# Side-chain chemistry at a minibinder interface with a homeodomain-like protein

The surface covered by the binder was a largely helical, nonpolar stretch bordered by acidic side chains, on a homeodomain-like domain-containing protein from Natrialbaceae. A 70-residue minibinder met it mainly through its third and fourth helices. All structures and binding outcomes described here were computed, and none was measured.

Target sequence: MDGSGLEHPSLIGGIFGDFSSENRLVAFNRLAQGDDIATIVEELDVTRSGVQHWIADWRDGNYLEEDSHDLTAYGRAVHGLLTEIDAKCGDLEEEAFAHRLRDTLTESDLSNDDVLRFTIREALRDRAVSRDDAEAIVNEVLDEADRDQE

Starting binder: SKAEEVFEALREQAKDDPKLRENIQRLEEAYKSGDDREIFREFVRVLKEAKGNEEIIFLLFIALFPMFRR

In silico complex, binder last:
């Protein structure tokens, strides 16, 4: 057993490269769902000429038919792959979070400062609160705790 | 619901610590309100009061992960 694993790395790399932009990926998905160009332009706040450029590139990549905005059979297969990846993203983020947490909890002295610093970092990653708000709230709680213990 | 199970587990872990149980109750109330600033504030308070209780700290982060990933 030689461990080579992948039979099609160039094809896989090419597909991921073709959809590496967030707006381009969202536009492709909307096109696959039947949205017209005007809707895509308006909702993504992009230019019509930009979207037409993506369409030309997708035709060159064999994702779209030459004479319409319909996906080819290859385009539908790739779109299916992309949606399967999307469906797994929540699980992947949860696994990455659990890994970072376990590393933090097992490799540090569990000081409140270390755990609070991890909390601020994770809150900023999700943007549930701003960095300034997170830091202010943590400082406020620490000040409360100091006063309570005096 | 999953959130209800989380808060029940937290209350059980804190059963001998009335101050911590009170803080956990306030976190649950903030969670139900949907006010992200208050959820974060009460989360930090419970985390501080846990004082190195690894079980409670782990439960807080793992069980409330969806709050950090909305």
């Amino acid at each position: 057993m030689d461990g080579s694993g992948l039979e099609h790395p160039s094809l896989i790399g090419g597909i991921f490269g073709d959809f590496s932009s967030e707006n381009r990926l969202v536009a492709f998905n909307r096109l696959a769902q039947g949205d017209d160009i005007a809707t895509i332009v308006e909702e993504l706040d992009v230019t019509r000429s930009g979207v037409q450029h993506w369409i030309a590139d997708w035709r060159d990549g064999n994702y779209l038919e030459e004479d319409s905005h319909d996906l080819t059979a290859y385009g539908r297969a790739v779109h299916g792959l992309l949606t399967e990846i999307d469906a797994k993203c929540g699980d992947l983020e949860e696994e990455a979070f659990a890994h970072r947490l376990r590393d933090t909890l097992t490799e540090s002295d569990l000081s409140n400062d270390d755990v609070l610093r991890f909390t601020i970092r994770e809150a900023l990653r999700d943007r549930a609160v701003s960095r300034d708000d997170a830091e202010a709230i943590v400082n406020e709680v620490l000040d409360e705790a100091d006063r309570d213990q005096e | 619901s999953k959130a209800e199970e989380v808060f029940e587990a937290l209350r059980e872990q804190a059963k001998d610590d009335p101050k911590l149980r009170e803080n956990i109750q306030r976190l649950e109330e903030a969670y139900k309100s949907g006010d992200d600033r208050e959820i974060f504030r009460e989360f930090v308070r419970v985390l501080k009061e846990a004082k190195g209780n690894e079980e409670i700290i782990f439960l807080l982060f793992i069980a409330l992960f969806p709050m950090f990933r909305r």

Each round mutated the best design so far, called the reference. Below, residues numbered up to 70 belong to the binder, and those from 90 upward to the target.

## The face of helix 4

Compared with the starting design, the binder carrying Ile62Met and Phe68Tyr showed a predicted gain in affinity and became the reference. The flexible methionine kept the target's Phe97 and Ala98, trading Leu101 for Glu94. Tyr68 reached Ala123 and Ala128, where phenylalanine had lacked a steady partner. Either mutation could have helped.

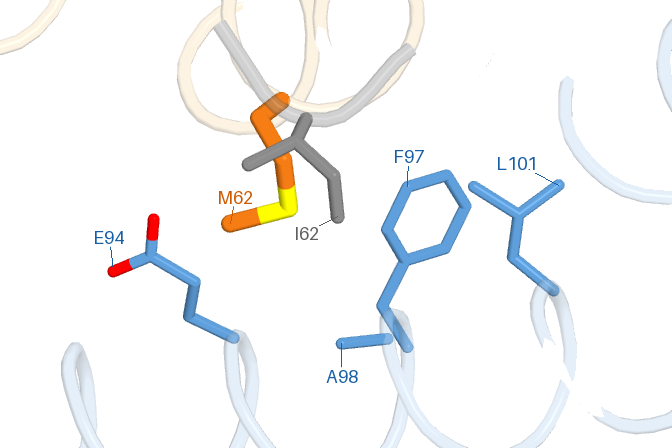
Ile62Met beside target Glu94, Phe97, Ala98 and Leu101, with the old side chain gray, the new orange and target residues blue. Only one of the repeated predictions is pictured each time, with dashes for its possible hydrogen bonds; a bond that most other predictions lack is treated as absent in the text.

## Helix 3 and its surroundings

For Arg37Lys with Phe40Glu, the computed verdict was strongly unfavorable. Arg37 had formed a salt bridge with Asp133, and Phe40 had lain against Thr119, Ala123, Val129, Ala134, Ile137 and Val138. The variant could not be placed reliably, but a carboxylate would plausibly be costly in that nonpolar patch.

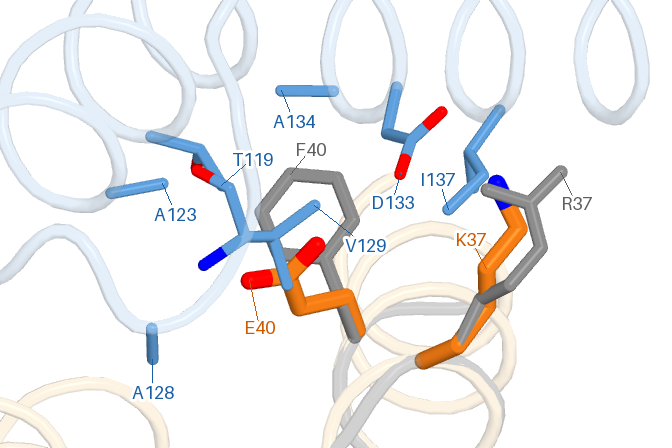
Phe40Glu and Arg37Lys, overlaid on the earlier pose, near target Ala123, Val129, Asp133 and Ile137.

The predicted effect of Phe40Val with Phe58Met was unfavorable. Both removed aromatic rings, the second from helix 4, where it had rested on Ala98, Leu101 and Arg102. Lost packing was a possible cause, although the new pose was uncertain.

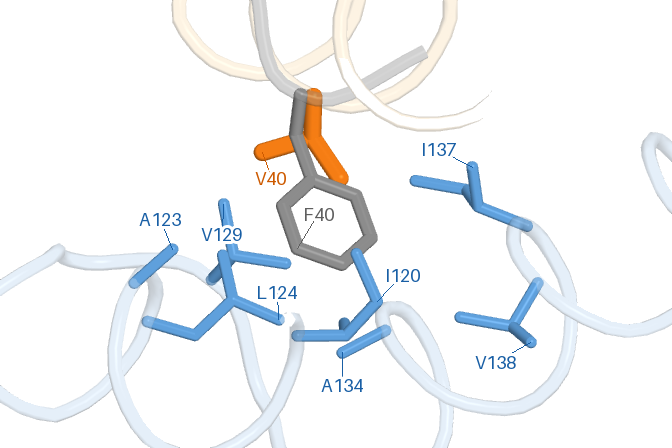
Phe40Val near target Ala123, Val129, Ala134 and Ile137.

With Phe40Tyr and Phe58Met, the binder was expected to bind less tightly. Restoring a ring at position 40 thus did not rescue the design, and without a dependable pose the added hydroxyl and the methionine could not be judged separately.

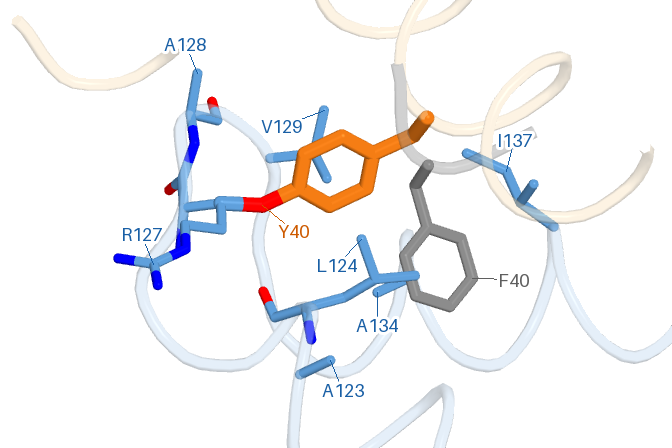
Phe40Tyr near target Ala123, Leu124, Val129 and Ile137.

Modelled with the target, the variant carrying Asp36Leu and Arg70Phe seemed a weaker binder. Asp36 had only grazed Ala128 and Val129, and the terminal Arg70 had no stable contact. No reliable pose emerged, and these sparse contacts did not explain the loss.

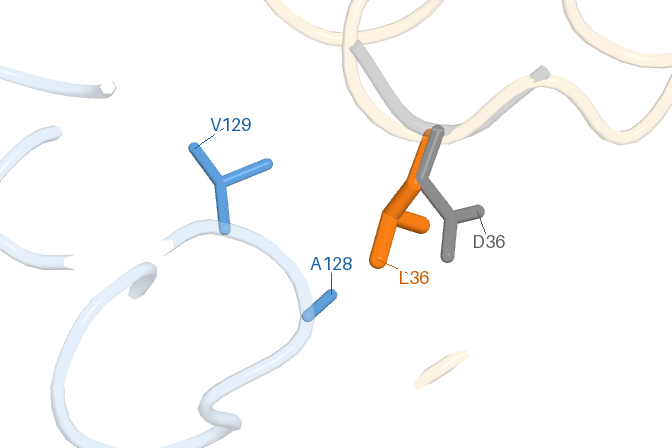
Asp36Leu, overlaid on the earlier pose, beside target Ala128 and Val129.

Lys2Leu with Phe43Leu was expected to weaken binding. The first removed the charge that paired helix 1 with Glu94, and the second shrank a side chain resting on Thr119. Either might have mattered, but the variant's placement was again doubtful.

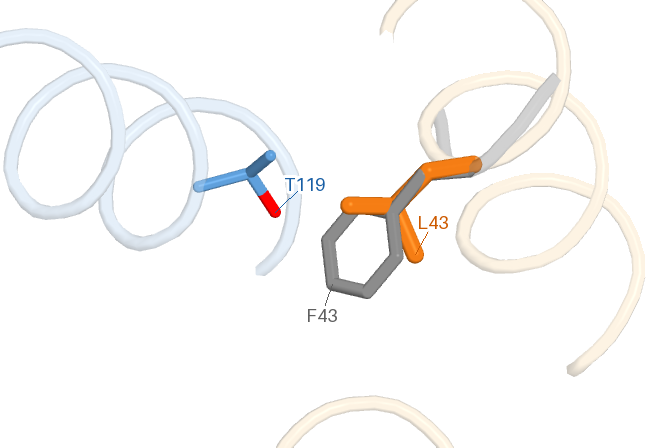
Phe43Leu beside target Thr119.

## The rim and the flanking aromatic residues

Relative to the reference, the binder carrying Glu54Gln and Pro66Val gained predicted affinity, and both mutations were carried forward. Glu54 had touched Leu110, whereas glutamine, whose amide can donate a hydrogen bond, bonded to the backbone of Leu105. Valine brushed Glu94 where proline had no steady contact, and may have suited helix 4 better. The binder's Arg69 also gained a salt bridge to Glu94.

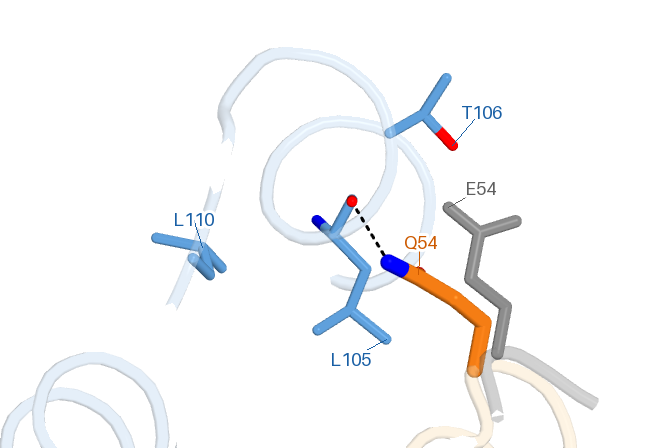
Glu54Gln near target Leu105, Thr106 and Leu110.

The modelled verdict on Phe40Tyr with Phe58Tyr was unfavorable. Tyr40 gained Ala123 but lost Val138, Tyr58 lost Leu105, and the binder's Lys48 left Ala145. Hydroxyl groups may have fitted poorly in these mostly nonpolar sites.

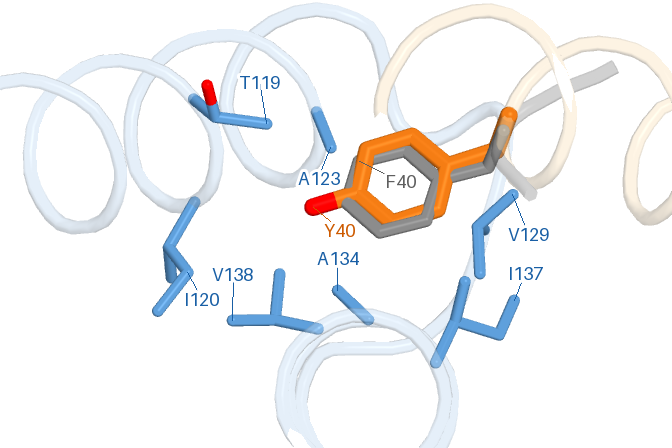
Phe40Tyr among target Thr119, Ala123, Val129, Ile137 and Val138.

Arg41Ile with Arg69His had an unfavorable predicted effect. Ile41 kept Ile137 but could not pair with Glu140, while His69, in the terminal loop, exchanged the Glu94 salt bridge for contact with Arg125. The bridge from Arg37 to Asp133 also disappeared. New packing on Leu124 apparently did not offset the lost charge pairs.

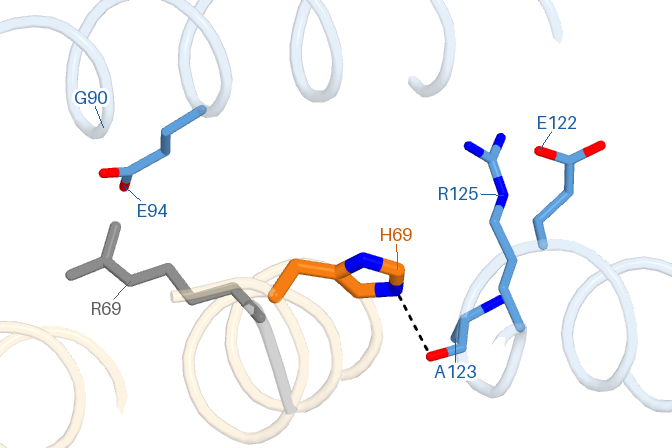
Arg69His near target Glu94, Glu122 and Arg125.

## The central interface and the terminal loop

With Leu47Ile and Phe61His, the binder was expected to bind much more tightly, and this design became the reference. On helix 3, position 47 moved from Val115 and Leu116 to Asn112. On helix 4, His61 kept Leu101 and Val115, gave up Phe97 and Phe118, and replaced packing on Thr119 with a hydrogen bond, as imidazole can and phenyl cannot. The pose shifted: Arg37 switched from Asp133 to Glu140, and Phe40 left Val129 and gained Ile120 and Val141. Neither mutation was tested alone.

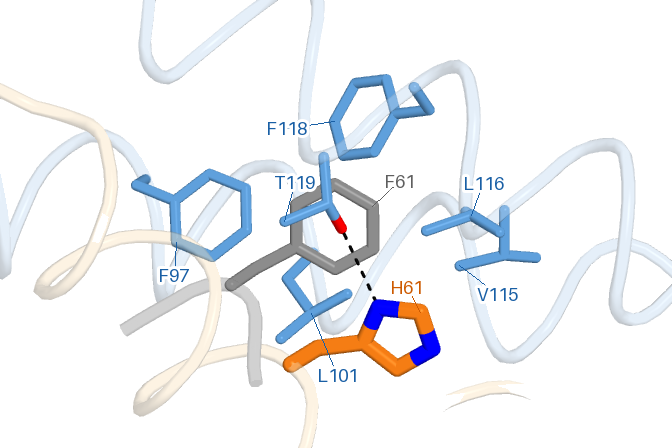
Phe61His among target Phe97, Leu101, Val115 and Thr119.

The modelled variant with Phe43Val and Arg69Asn appeared a far weaker binder. Valine lost the ring's contact with Leu116. Arg69 had been bonding to the Gly90 backbone and pairing with Glu93 and Glu94, whereas the short, neutral asparagine only skimmed Ala123 and Arg127. The pose moved, returning Arg37 to Asp133.

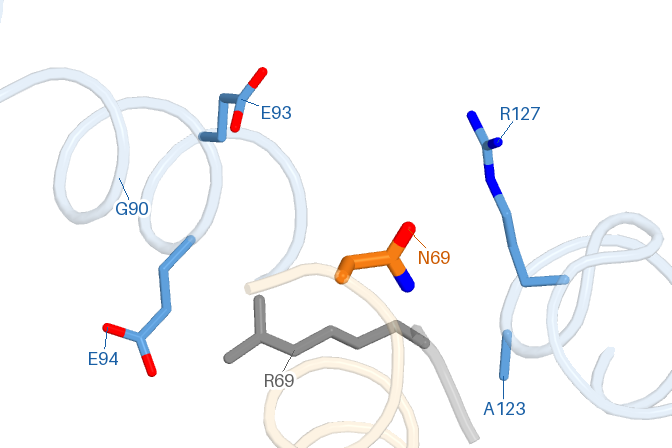
Arg69Asn near target Gly90, Glu93, Glu94 and Arg127.

Phe65Tyr with Arg69Leu was expected to weaken binding greatly. Tyr65, on helix 4, gained a hydrogen bond to the Glu94 backbone and kept Phe97, but lost Glu93, Glu122 and Ala123. Leu69 lay against Ala123 and Arg127, unable to replace the arginine's salt bridges, and the binder shifted.

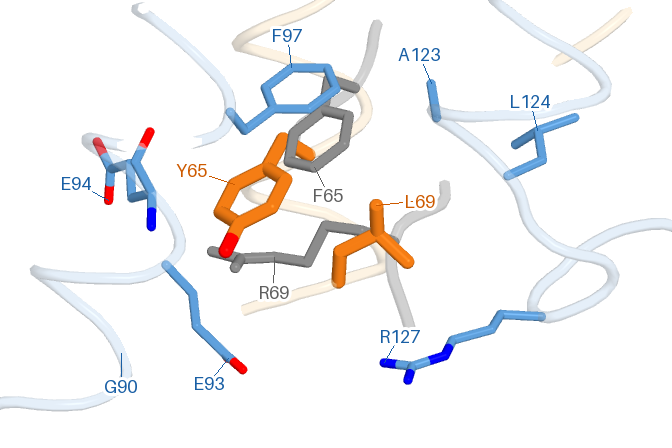
Phe65Tyr and Arg69Leu near target Glu93, Glu94, Phe97 and Ala123.

Against the reference, the binder carrying Phe58Leu and Tyr68Gln showed a large predicted loss of affinity. Phe58 had spanned Ala98, Leu101, Arg102 and Leu105, of which leucine reached only Leu101. Position 68 left Ile120 for Asp126. The pose changed, perhaps because both rings had supported it.

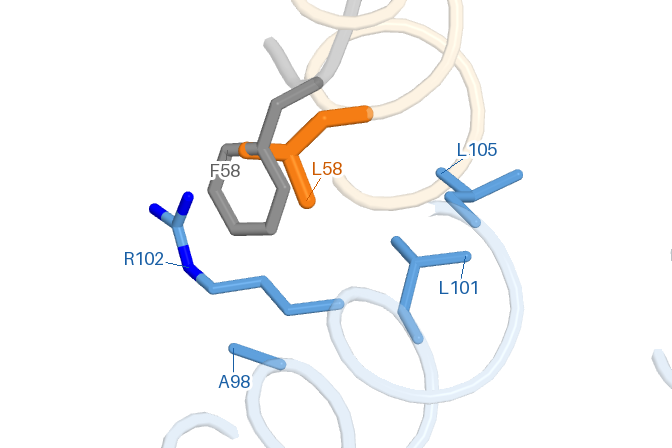
Phe58Leu near target Ala98, Leu101, Arg102 and Leu105.

For His61Ser with Phe65Ser, the computed verdict was heavily unfavorable. Ser61 retained Leu101 but lost Val115 and the Thr119 hydrogen bond, and Ser65 touched only Glu94. The serines were probably too small to fill these sites, and the binder moved.

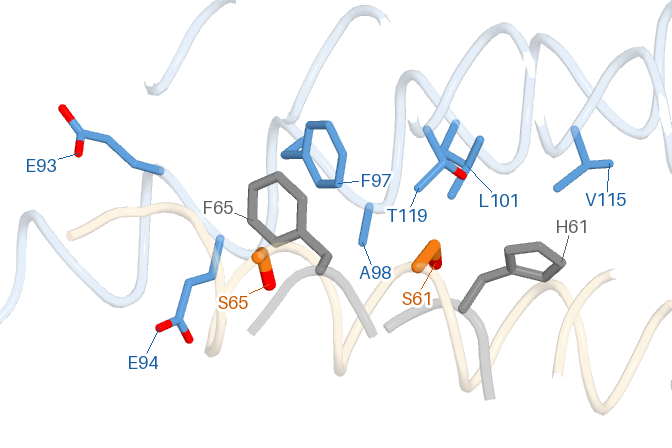
His61Ser and Phe65Ser near target Glu94, Phe97, Leu101 and Thr119.

The predicted effect of Arg41Leu with Leu64Met was sharply unfavorable. Arg41 had rested on Val141 and paired with Glu144, whereas leucine scarcely reached Val141. Met64, on helix 4, kept Thr119 but lost Ile120, and the pose shifted. As with Arg41Ile, losing a salt bridge may have contributed.

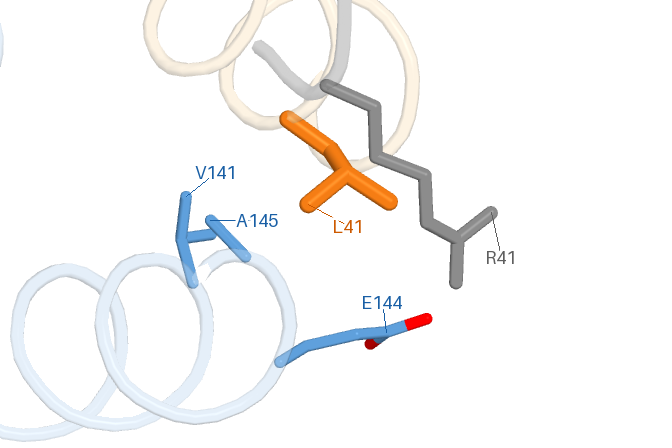
Arg41Leu near target Val141, Glu144 and Ala145.

With Phe65Leu and Arg69Leu, the binder was expected to bind far less tightly. Leu65 still covered Phe97, Glu122 and Ala123 and added Thr119, but left Glu93 and Glu94. Leu69 merely touched Glu94. The arginine's missing polar bonds were a plausible cause, although it was never replaced alone.

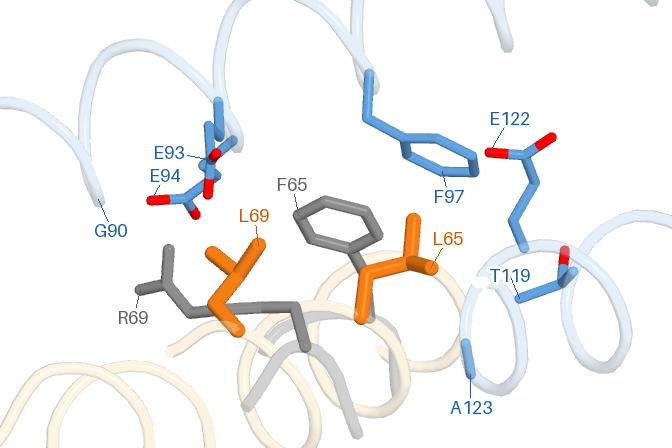
Phe65Leu and Arg69Leu near target Glu93, Glu94, Phe97 and Glu122.

## What the surface asks of a binder

The best design overall combined Leu47Ile, Glu54Gln, Phe61His, Ile62Met, Pro66Val and Phe68Tyr. Its interface was modelled with confidence, and its predicted binding far exceeded that of the start.

Final binder: SKAEEVFEALREQAKDDPKLRENIQRLEEAYKSGDDREIFREFVRVIKEAKGNQEIIFLLHMALFVMYRR

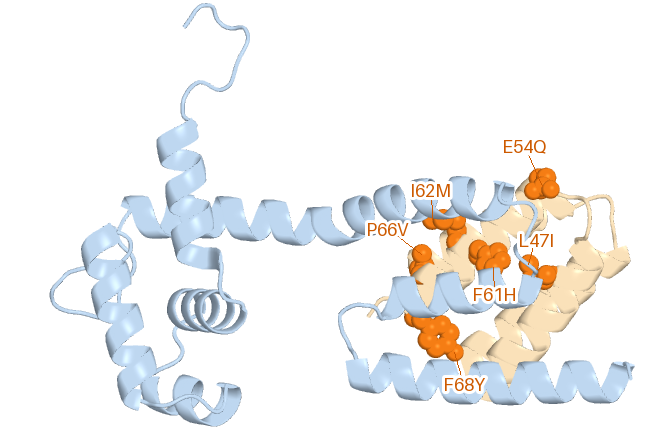
The final complex, with the target pale blue, the binder pale orange and side chains differing from the start as orange spheres.

Although mutations always came in pairs, the predictions favored a consistent pattern. Phenylalanine suited binder position 40 against Ile120, Ile137, Val138 and Val141, position 43 against Leu116, position 58 against Leu101 and Leu105, and position 65 against Phe97. Met62, Leu64 and Tyr68 extended this packing. At the centre, the favored pairing was a hydrogen-bonding histidine at 61, facing Thr119, with isoleucine at 47. The acidic border favored positive charge: Arg37 at Glu140, Arg41 at Glu144, Arg69 at Glu93 and Glu94, and Lys2 at Glu94. The predictions argued against shrinking the anchoring phenylalanines, giving them hydroxyl groups or charge, and replacing the bordering arginines with neutral side chains.